Designing a minibinder for a Shimazuella DUF1934 protein

How does a small helical protein grip a surface that is part grease and part charge? This site on a DUF1934 domain-containing protein from Shimazuella consists of strands and loops in which isoleucines, leucines and tyrosines mingle with glutamates and glutamines. A binder has to cover the hydrophobic side chains without leaving buried polar groups unpaired. Every structure here, and every gain, loss or tie in binding, was computed rather than measured.

Target: MLKTLYIKSTIHAVDGDHPEVIEQQFDAEFLQIEDEIQILYQEGEGEQISTVRIFSYENKMIILRNGPIRYQQTYVTGEPTLCKMELPGGQIEVVVKTHSYFRTSESISCQFTLEESNQMKLGDYQLELEWKL

Starting binder: MSLEEISGIVILIMRASSKEEAENILKSVLEEMSIEEALKVLDYMENLLKQLAPFLPPNSPDVLKIVKKLKEEYRKKQ

Folding the sequences together gives this model.
Amino acid sequence: MLKTLYIKSTIHAVDGDHPEVIEQQFDAEFLQIEDEIQILYQEGEGEQISTVRIFSYENKMIILRNGPIRYQQTYVTGEPTLCKMELPGGQIEVVVKTHSYFRTSESISCQFTLEESNQMKLGDYQLELEWKL
Amino acid sequence: MSLEEISGIVILIMRASSKEEAENILKSVLEEMSIEEALKVLDYMENLLKQLAPFLPPNSPDVLKIVKKLKEEYRKKQ
């Protein structure tokens, strides 16, 4: 089922004076099977298009990106997860420490910290997804 | 410049110790190419950074701002 997906990302960088807010909107395909909600959309243009698939469960979320950047990012409250982001010519590794994850019938909210090399905090993040017909 | 080289520069400037260092690195790379080529490189970097910034290391938003700024400056040189 096609719906409008709104994504709001709030980023509090360790060295930043002010939070950065990124707001995006996509036409996304939604599929729900029992507890699982899948959200599928495309981002970018031309040769740089990525396919993004989100798997949302009651207690966790997984975001898969496939395109010029490839990664799988897993959000499980209280469980650190490793994210390897692959780019042409290199990769970036971060640890995702999820502090809260909450889902309603029309929204997802996730708060997490990213760390490099297990010890260096990169920032605090608030990810908010909201969808409408 | 290849996509691998462009992506490597993006990683390098995201890991720079300051905004000033990141900008200086990028400027030095762009000075070695024509204005037309520089604009293509900046276009690719902008798209890559837009896809990275919502889920990524904290320098990504600052680097995206630098790339957008330089892209505008180079457009004025055409």
């Amino acid at each position: 089922m096609l719906k409008t997906l709104y994504i709001k990302s709030t980023i509090h960088a360790v060295d930043g004076d002010h939070p950065e807010v990124i707001e995006q909107q996509f036409d996304a395909e939604f599929l729900q099977i029992e507890d699982e909600i899948q959200i599928l959309y495309q981002e970018g243009e031309g040769e740089q298009i990525s396919t993004v698939r989100i798997f949302s469960y009651e207690n966790k979320m997984i975001i898969l990106r496939n395109g010029p950047i490839r990664y799988q990012q897993t959000y499980v409250t209280g469980e650190p997860t490793l994210c390897k982001m692959e780019l042409p010519g290199g990769q970036i590794e971060v640890v995702v420490k999820t502090h809260s994850y909450f889902r309603t019938s029309e929204s997802i909210s996730c708060q997490f910290t990213l760390e490099e090399s297990n010890q260096m905090k990169l920032g605090d993040y608030q990810l908010e997804l909201e969808w409408k017909l | 410049m290849s996509l691998e080289e462009i992506s490597g520069i993006v990683i390098l400037i995201m890991r720079a110790s300051s905004k000033e260092e990141a900008e200086n690195i990028l400027k030095s790379v762009l000075e070695e190419m024509s204005i037309e080529e520089a604009l293509k490189v900046l276009d690719y970097m902008e798209n890559l950074l837009k896809q990275l910034a919502p889920f990524l290391p904290p320098n990504s938003p600052d680097v995206l701002k630098i790339v957008k700024k330089l892209k505008e400056e180079y457009r004025k040189k055409q």

Each mutant was built on the baseline, the best design up to that point, and compared with it.

1. The L3I/Q51L/P54F mutant showed reduced predicted binding and could not be placed reliably on the target. Binder Q51, on helix 3, had lain against target E43 and hydrogen-bonded to target S50 and the Q48 backbone. Leucine's side chain cannot make those bonds, a plausible cost. Binder L3 and P54 had only grazed the surface.

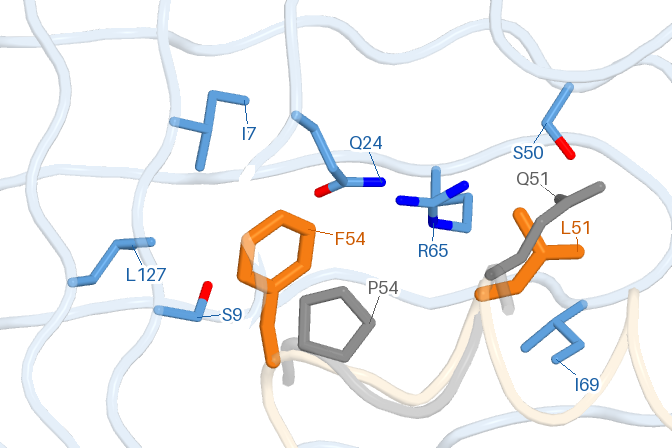
Q51L and P54F near target S9, Q24, S50 and R65, with old side chains gray, new ones orange and target residues blue. In every panel, a dashed line is a polar contact in that particular model; the text counts only contacts that most of the models share.

2. Given A53D/P58D, the binder was expected to bind worse, and its position became uncertain. Binder A53 had brushed target I11 and I22, while P58, in the loop after helix 3, rested on target L122. Both swaps brought charge toward hydrophobic neighbours, probably a poor trade.

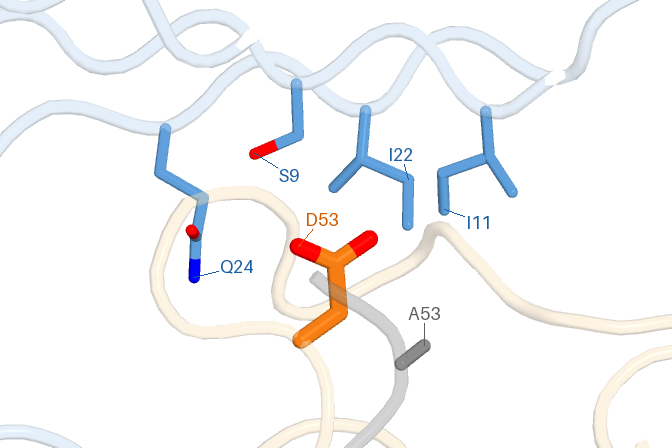
A53D, laid onto the earlier pose, with target S9, I11, I22 and Q24.

3. For R15K/L52Y, predicted affinity declined, and no dependable binding mode emerged. Binder R15, on helix 1, had formed a salt bridge with target E116, and L52 had leaned on target I69. Lysine keeps the charge with less reach, and tyrosine may have been too bulky.

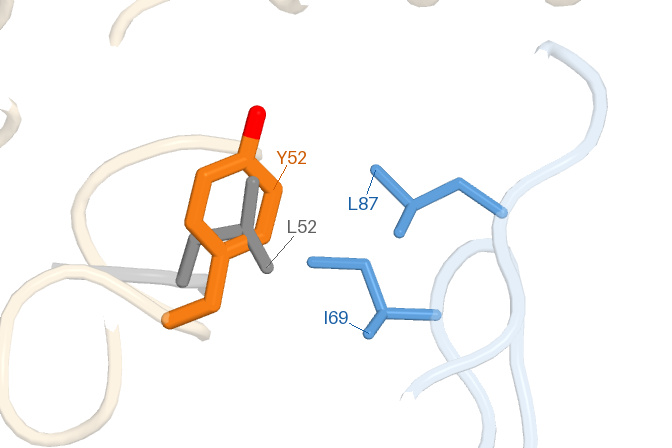
L52Y beside target I69 and L87.

4. Bottom line on F55L/D62G: predicted binding was essentially unaffected. In the binder's loop, F55 had met target I63 and L127, whereas leucine met target Y71, apparently an adequate hydrophobic substitute. Binder position 62 had no lasting contact either way. The baseline stood.

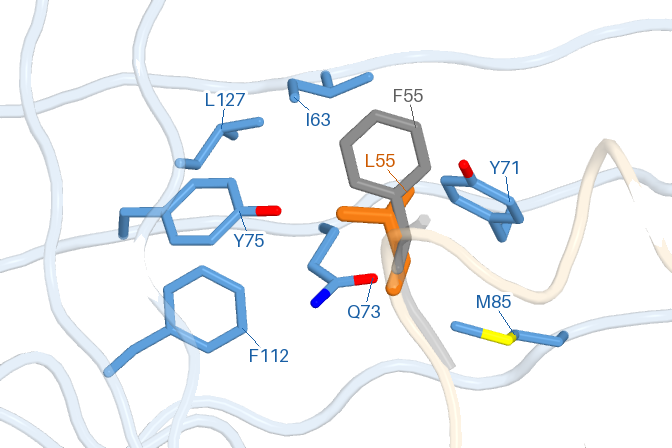
F55L among target I63, Y71 and L127.

5. The Y44H/L56W mutant showed roughly unchanged predicted binding and was not kept. Binder H44 stayed against target Q48 and added a hydrogen bond to it, while S7 gained one to the target G89 backbone. Binder W56 kept its backbone bond to target Y125 but lost leucine's contact with M85. The changes may have cancelled.

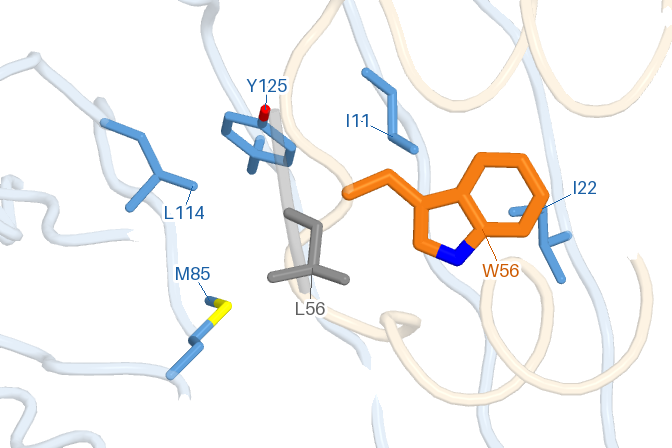
L56W near target M85, L114 and Y125.

6. With L48Y/Q51V/P58F, the binder was predicted to bind worse, with no trustworthy placement. Binder L48 had nestled against target I69 and L87, and P58 against target L122. Larger rings may have crowded those spots, and valine again removed the polar side chain at binder position 51.

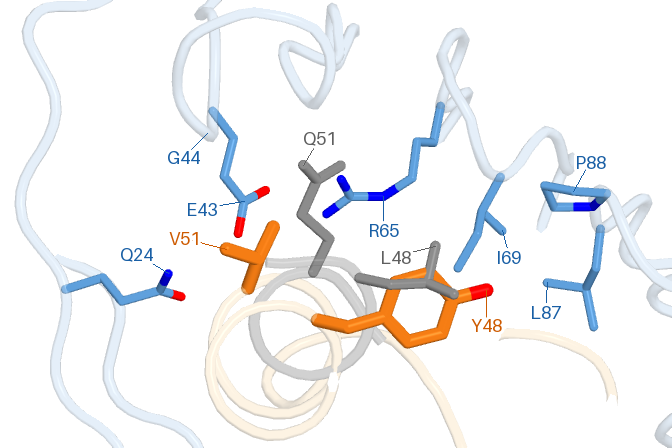
Q51V and L48Y with target E43, R65, I69 and L87.

7. For Y44L/Q51I, computed affinity fell, and the complex was poorly defined. Binder Y44 had simply rested against target Q48, which leucine could plausibly do too. Isoleucine could not replace the side-chain hydrogen bonding of binder Q51, making it the likelier cause.

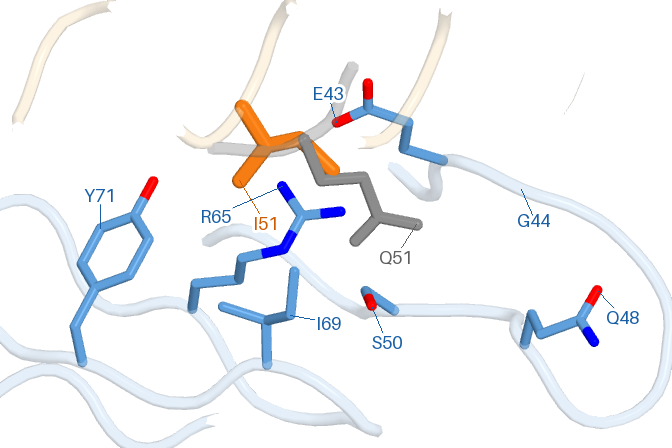
Q51I near target E43, Q48, S50 and R65.

8. Bottom line on L3I/G8P/L52F: poorer predicted binding, with the binder's location in doubt. Binder L3 and G8 had only skimmed target P88, but proline within helix 1 could distort the backbone. Phenylalanine also put a ring where binder L52 had met target I69.

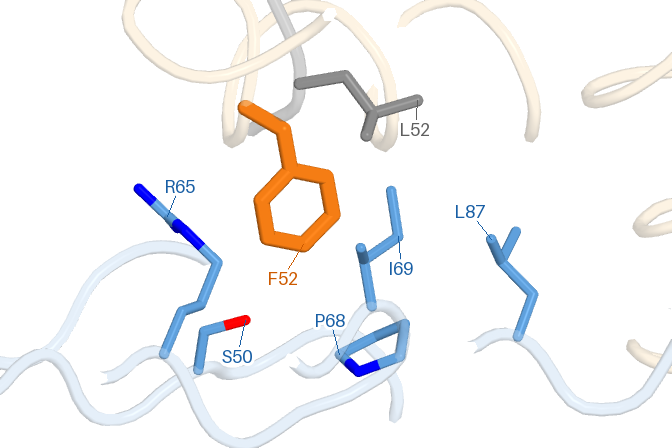
L52F beside target P68, I69 and L87.

9. The S7Y/Y44L/L56Y mutant showed about the same predicted binding, so the baseline stayed. Binder Y7 traded a hydrogen bond to the target P88 backbone for one to Q48. Binder Y56 spread across target M85, I92 and V94 but lost its bond to Y125, and binder I11 left target G90 and I92. Binder L44 still met target Q48, strengthening the case against Q51I in mutant 7.

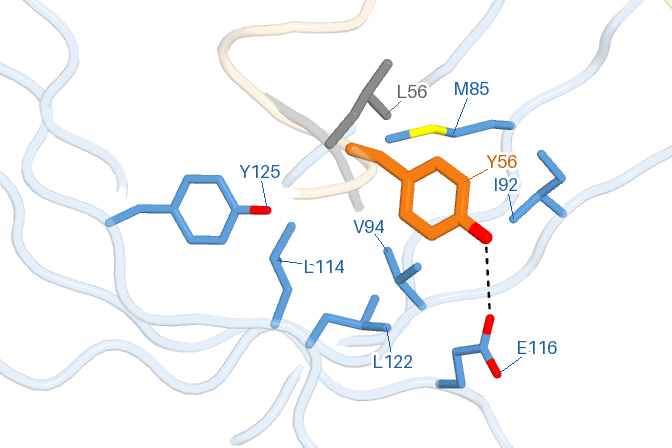
L56Y with target M85, I92, V94 and Y125.

10. Given K50N/Q51Y, the binder was expected to bind less well, and no convincing pose was found. Binder K50 had only brushed target E43. Tyrosine can hydrogen-bond, but probably not with the geometry that let binder Q51 reach target Q48 and S50.

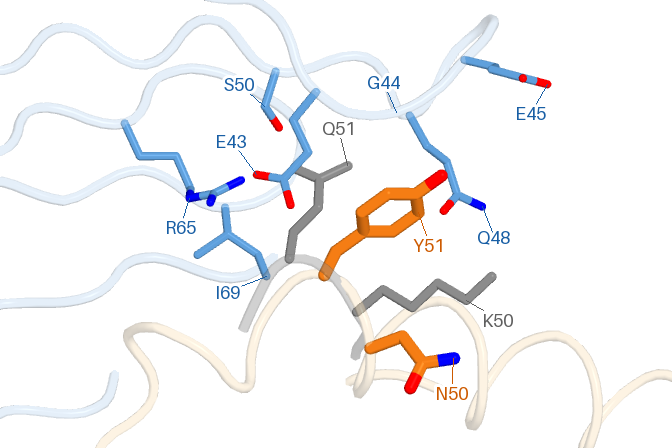
Q51Y and K50N near target E43, Q48 and S50.

11. For E4L/P61E, predicted affinity dropped, and the arrangement became unreliable. Binder E4 had lain on target P88 and G89. Binder P61, on helix 4, had touched target E20, so a glutamate there may have been repelled.

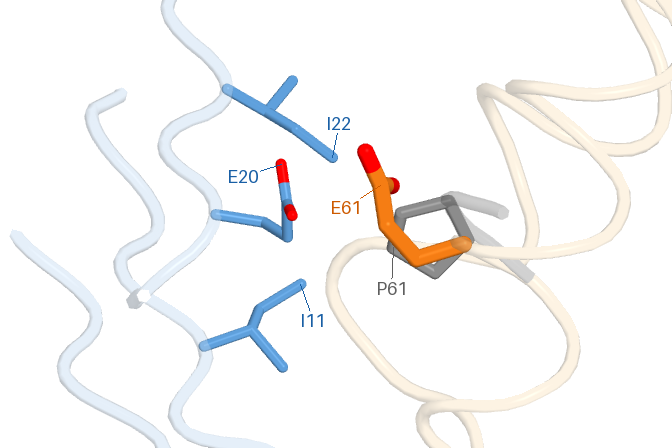
P61E with target I11, E20 and I22.

12. Bottom line on K50T/P54T/L56T: improved predicted binding, and a new baseline. Binder P54 had merely skimmed target S9 and Q24, but threonine hydrogen-bonded to Q24. Binder T56 kept the contact with target M85 and added Q73, though its backbone bond to Y125 went missing. Binder T50 remained peripheral. Small hydroxyl-bearing side chains seemed to suit this partly polar area, but no swap was tested alone.

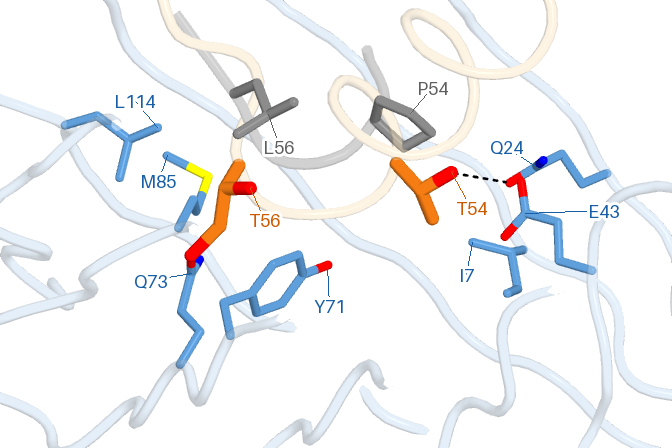
P54T and L56T with target Q24, Q73 and M85.

13. The S7A/Y44E/L48F mutant showed reduced predicted binding. Binder S7 had been touching target L87 and hydrogen-bonding to the G89 backbone, and alanine did neither. Binder F48 added contact with target P88, and both it and E44 made backbone bonds to target Q48. However, binder I11 lost target G90, M14 lost target I92, and Q51 lost a backbone bond to target R65, perhaps outweighing the gains.

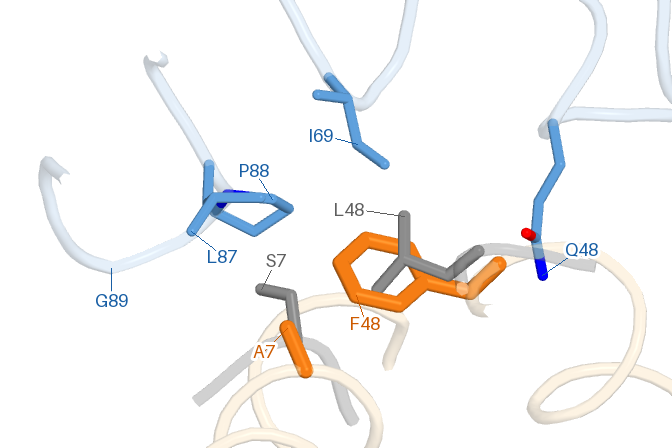
L48F and S7A with target I69, L87, P88 and G89.

14. With M14V/Y44E, the binder was predicted to bind better, and this became the baseline. Both swaps loosened contacts, binder V14 with target I92 and E44 with target Q48. Elsewhere, binder L3 settled on target P88 and N47 bonded to the target Q48 backbone, while D62 drew near the like-charged target E20. The contacts did not clearly explain the gain.

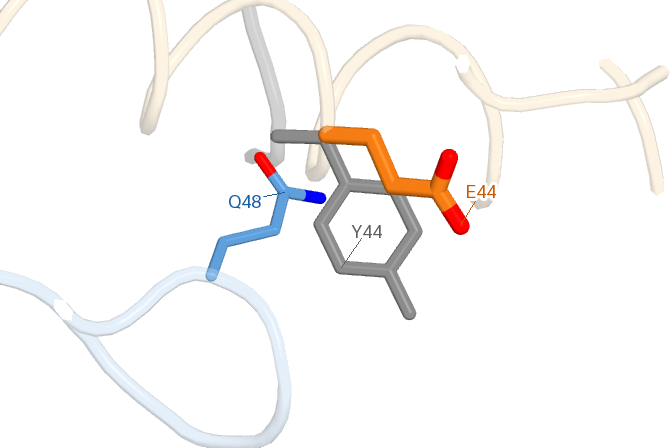
Y44E beside target Q48.

15. For M45A/P57M, computed affinity improved greatly, and both swaps were carried forward. Binder P57 had touched only target M85. Methionine reached I92 as well and made a backbone hydrogen bond to target Y125, possibly through the amide hydrogen that proline lacks. Binder A53 also bonded to Y125, R15 met target I92, and T56 met target Y71. Binder position 45 made no lasting contact, so P57M was the likelier contributor, though an indirect effect of M45A remained possible.

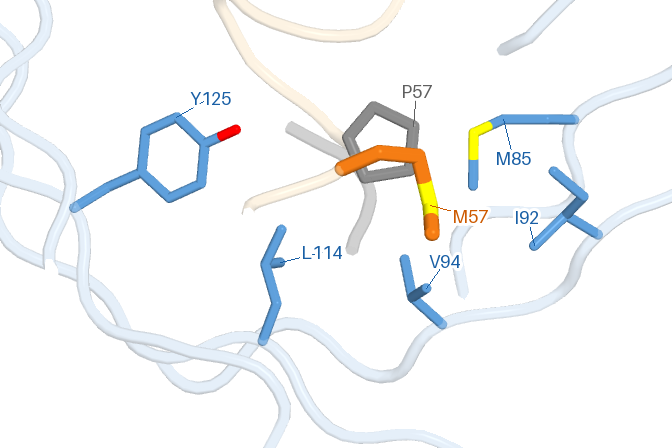
P57M among target M85, I92, V94 and Y125.

16. Bottom line on L39I/L48F/A53S: little predicted change, and the baseline held. Binder F48 kept target I69 and exchanged P68 for Q48, L87 and P88, but binder Q51 again lost its backbone bond to target R65. Binder S53 preserved the backbone bond to target Y125, and I39 stayed off the interface. The larger ring seemed to redistribute contacts without net benefit.

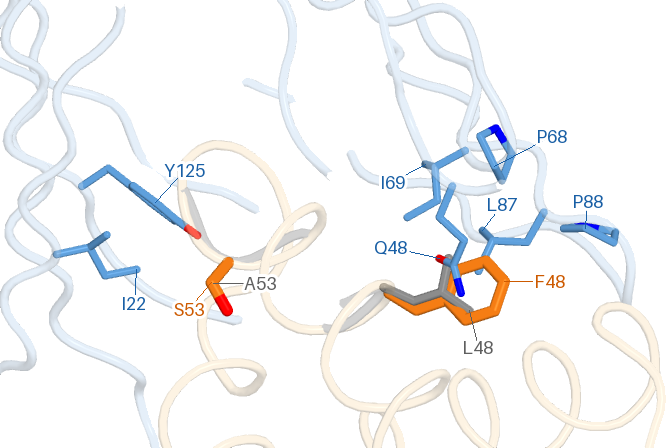
L48F and A53S with target I69, L87, P88 and Y125.

17. The S2T/L39I/K77M mutant showed much the same predicted binding and was set aside. None of these binder positions held a persistent target contact before or after, which probably explains the tie.

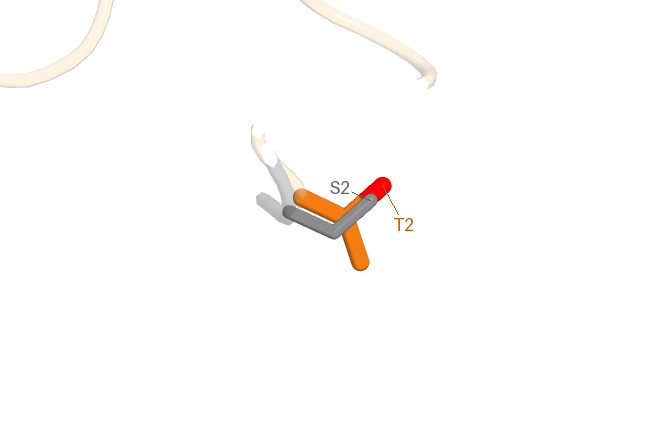
S2T, with no target residue close enough to draw.

18. Given S7I/P58V/K65Y, the binder was expected to bind far worse. Binder P58 had been cradled by target A13, L114, L122, G123 and Y125, whereas valine only grazed target M85, V94 and L122. Binder I7 lost serine's hydrogen bond to target G89, and Y65 lost lysine's salt bridge to target E20. Any of these losses could have contributed.

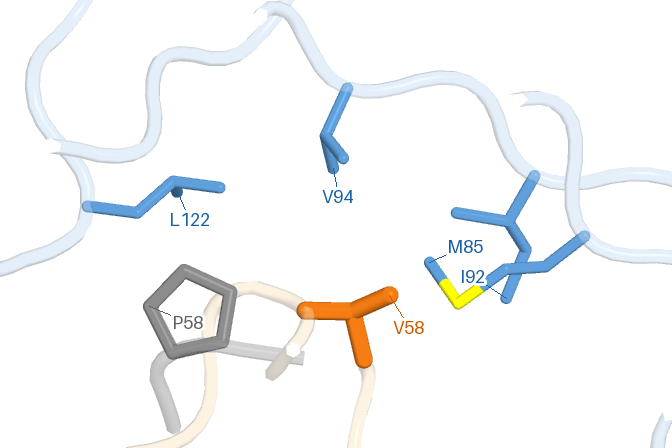
P58V, with the old binder laid onto the new pose, near target M85, I92, V94 and L122.

The best design overall was mutant 15, carrying M14V/Y44E/M45A/K50T/P54T/L56T/P57M. Its interface was modelled with confidence, and it was predicted to bind far better than the start.

Final binder: MSLEEISGIVILIVRASSKEEAENILKSVLEEMSIEEALKVLDEAENLLTQLATFTMPNSPDVLKIVKKLKEEYRKKQ

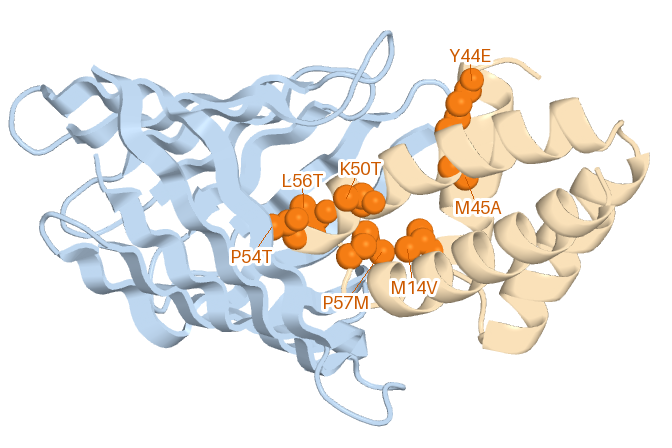
The final complex, with the target pale blue, the binder pale orange and side chains that differ from the start as orange spheres.

What does this target want? Since swaps always came in groups, single-position preferences are inferences. The predictions favor a binder loop that combines hydrophobic contact with backbone hydrogen bonds to target Y125: a hydrophobic residue at 55 facing target I63 and L127, methionine at 57 over target M85 and I92, and proline at 58 against target L114 and L122. Threonines suit binder positions 54 and 56, beside target Q24 and M85 respectively.

On helix 3, they favor glutamine at 51, bonding to target Q48, S50 and R65, with leucines at 48 and 52 against target I69. On helix 1, binder S7 bonds to target G89 and I11 covers target L87 and I92. Salt bridges join binder R15 to target E116 and binder K65 to target E20.

The predictions argue against replacing binder Q51 or P58, since every mutant that did so fared worse. They also discourage aromatic rings at 52, proline inside helix 1, and acidic side chains at 53 or 61, which face the target's hydrophobic strands and its E20.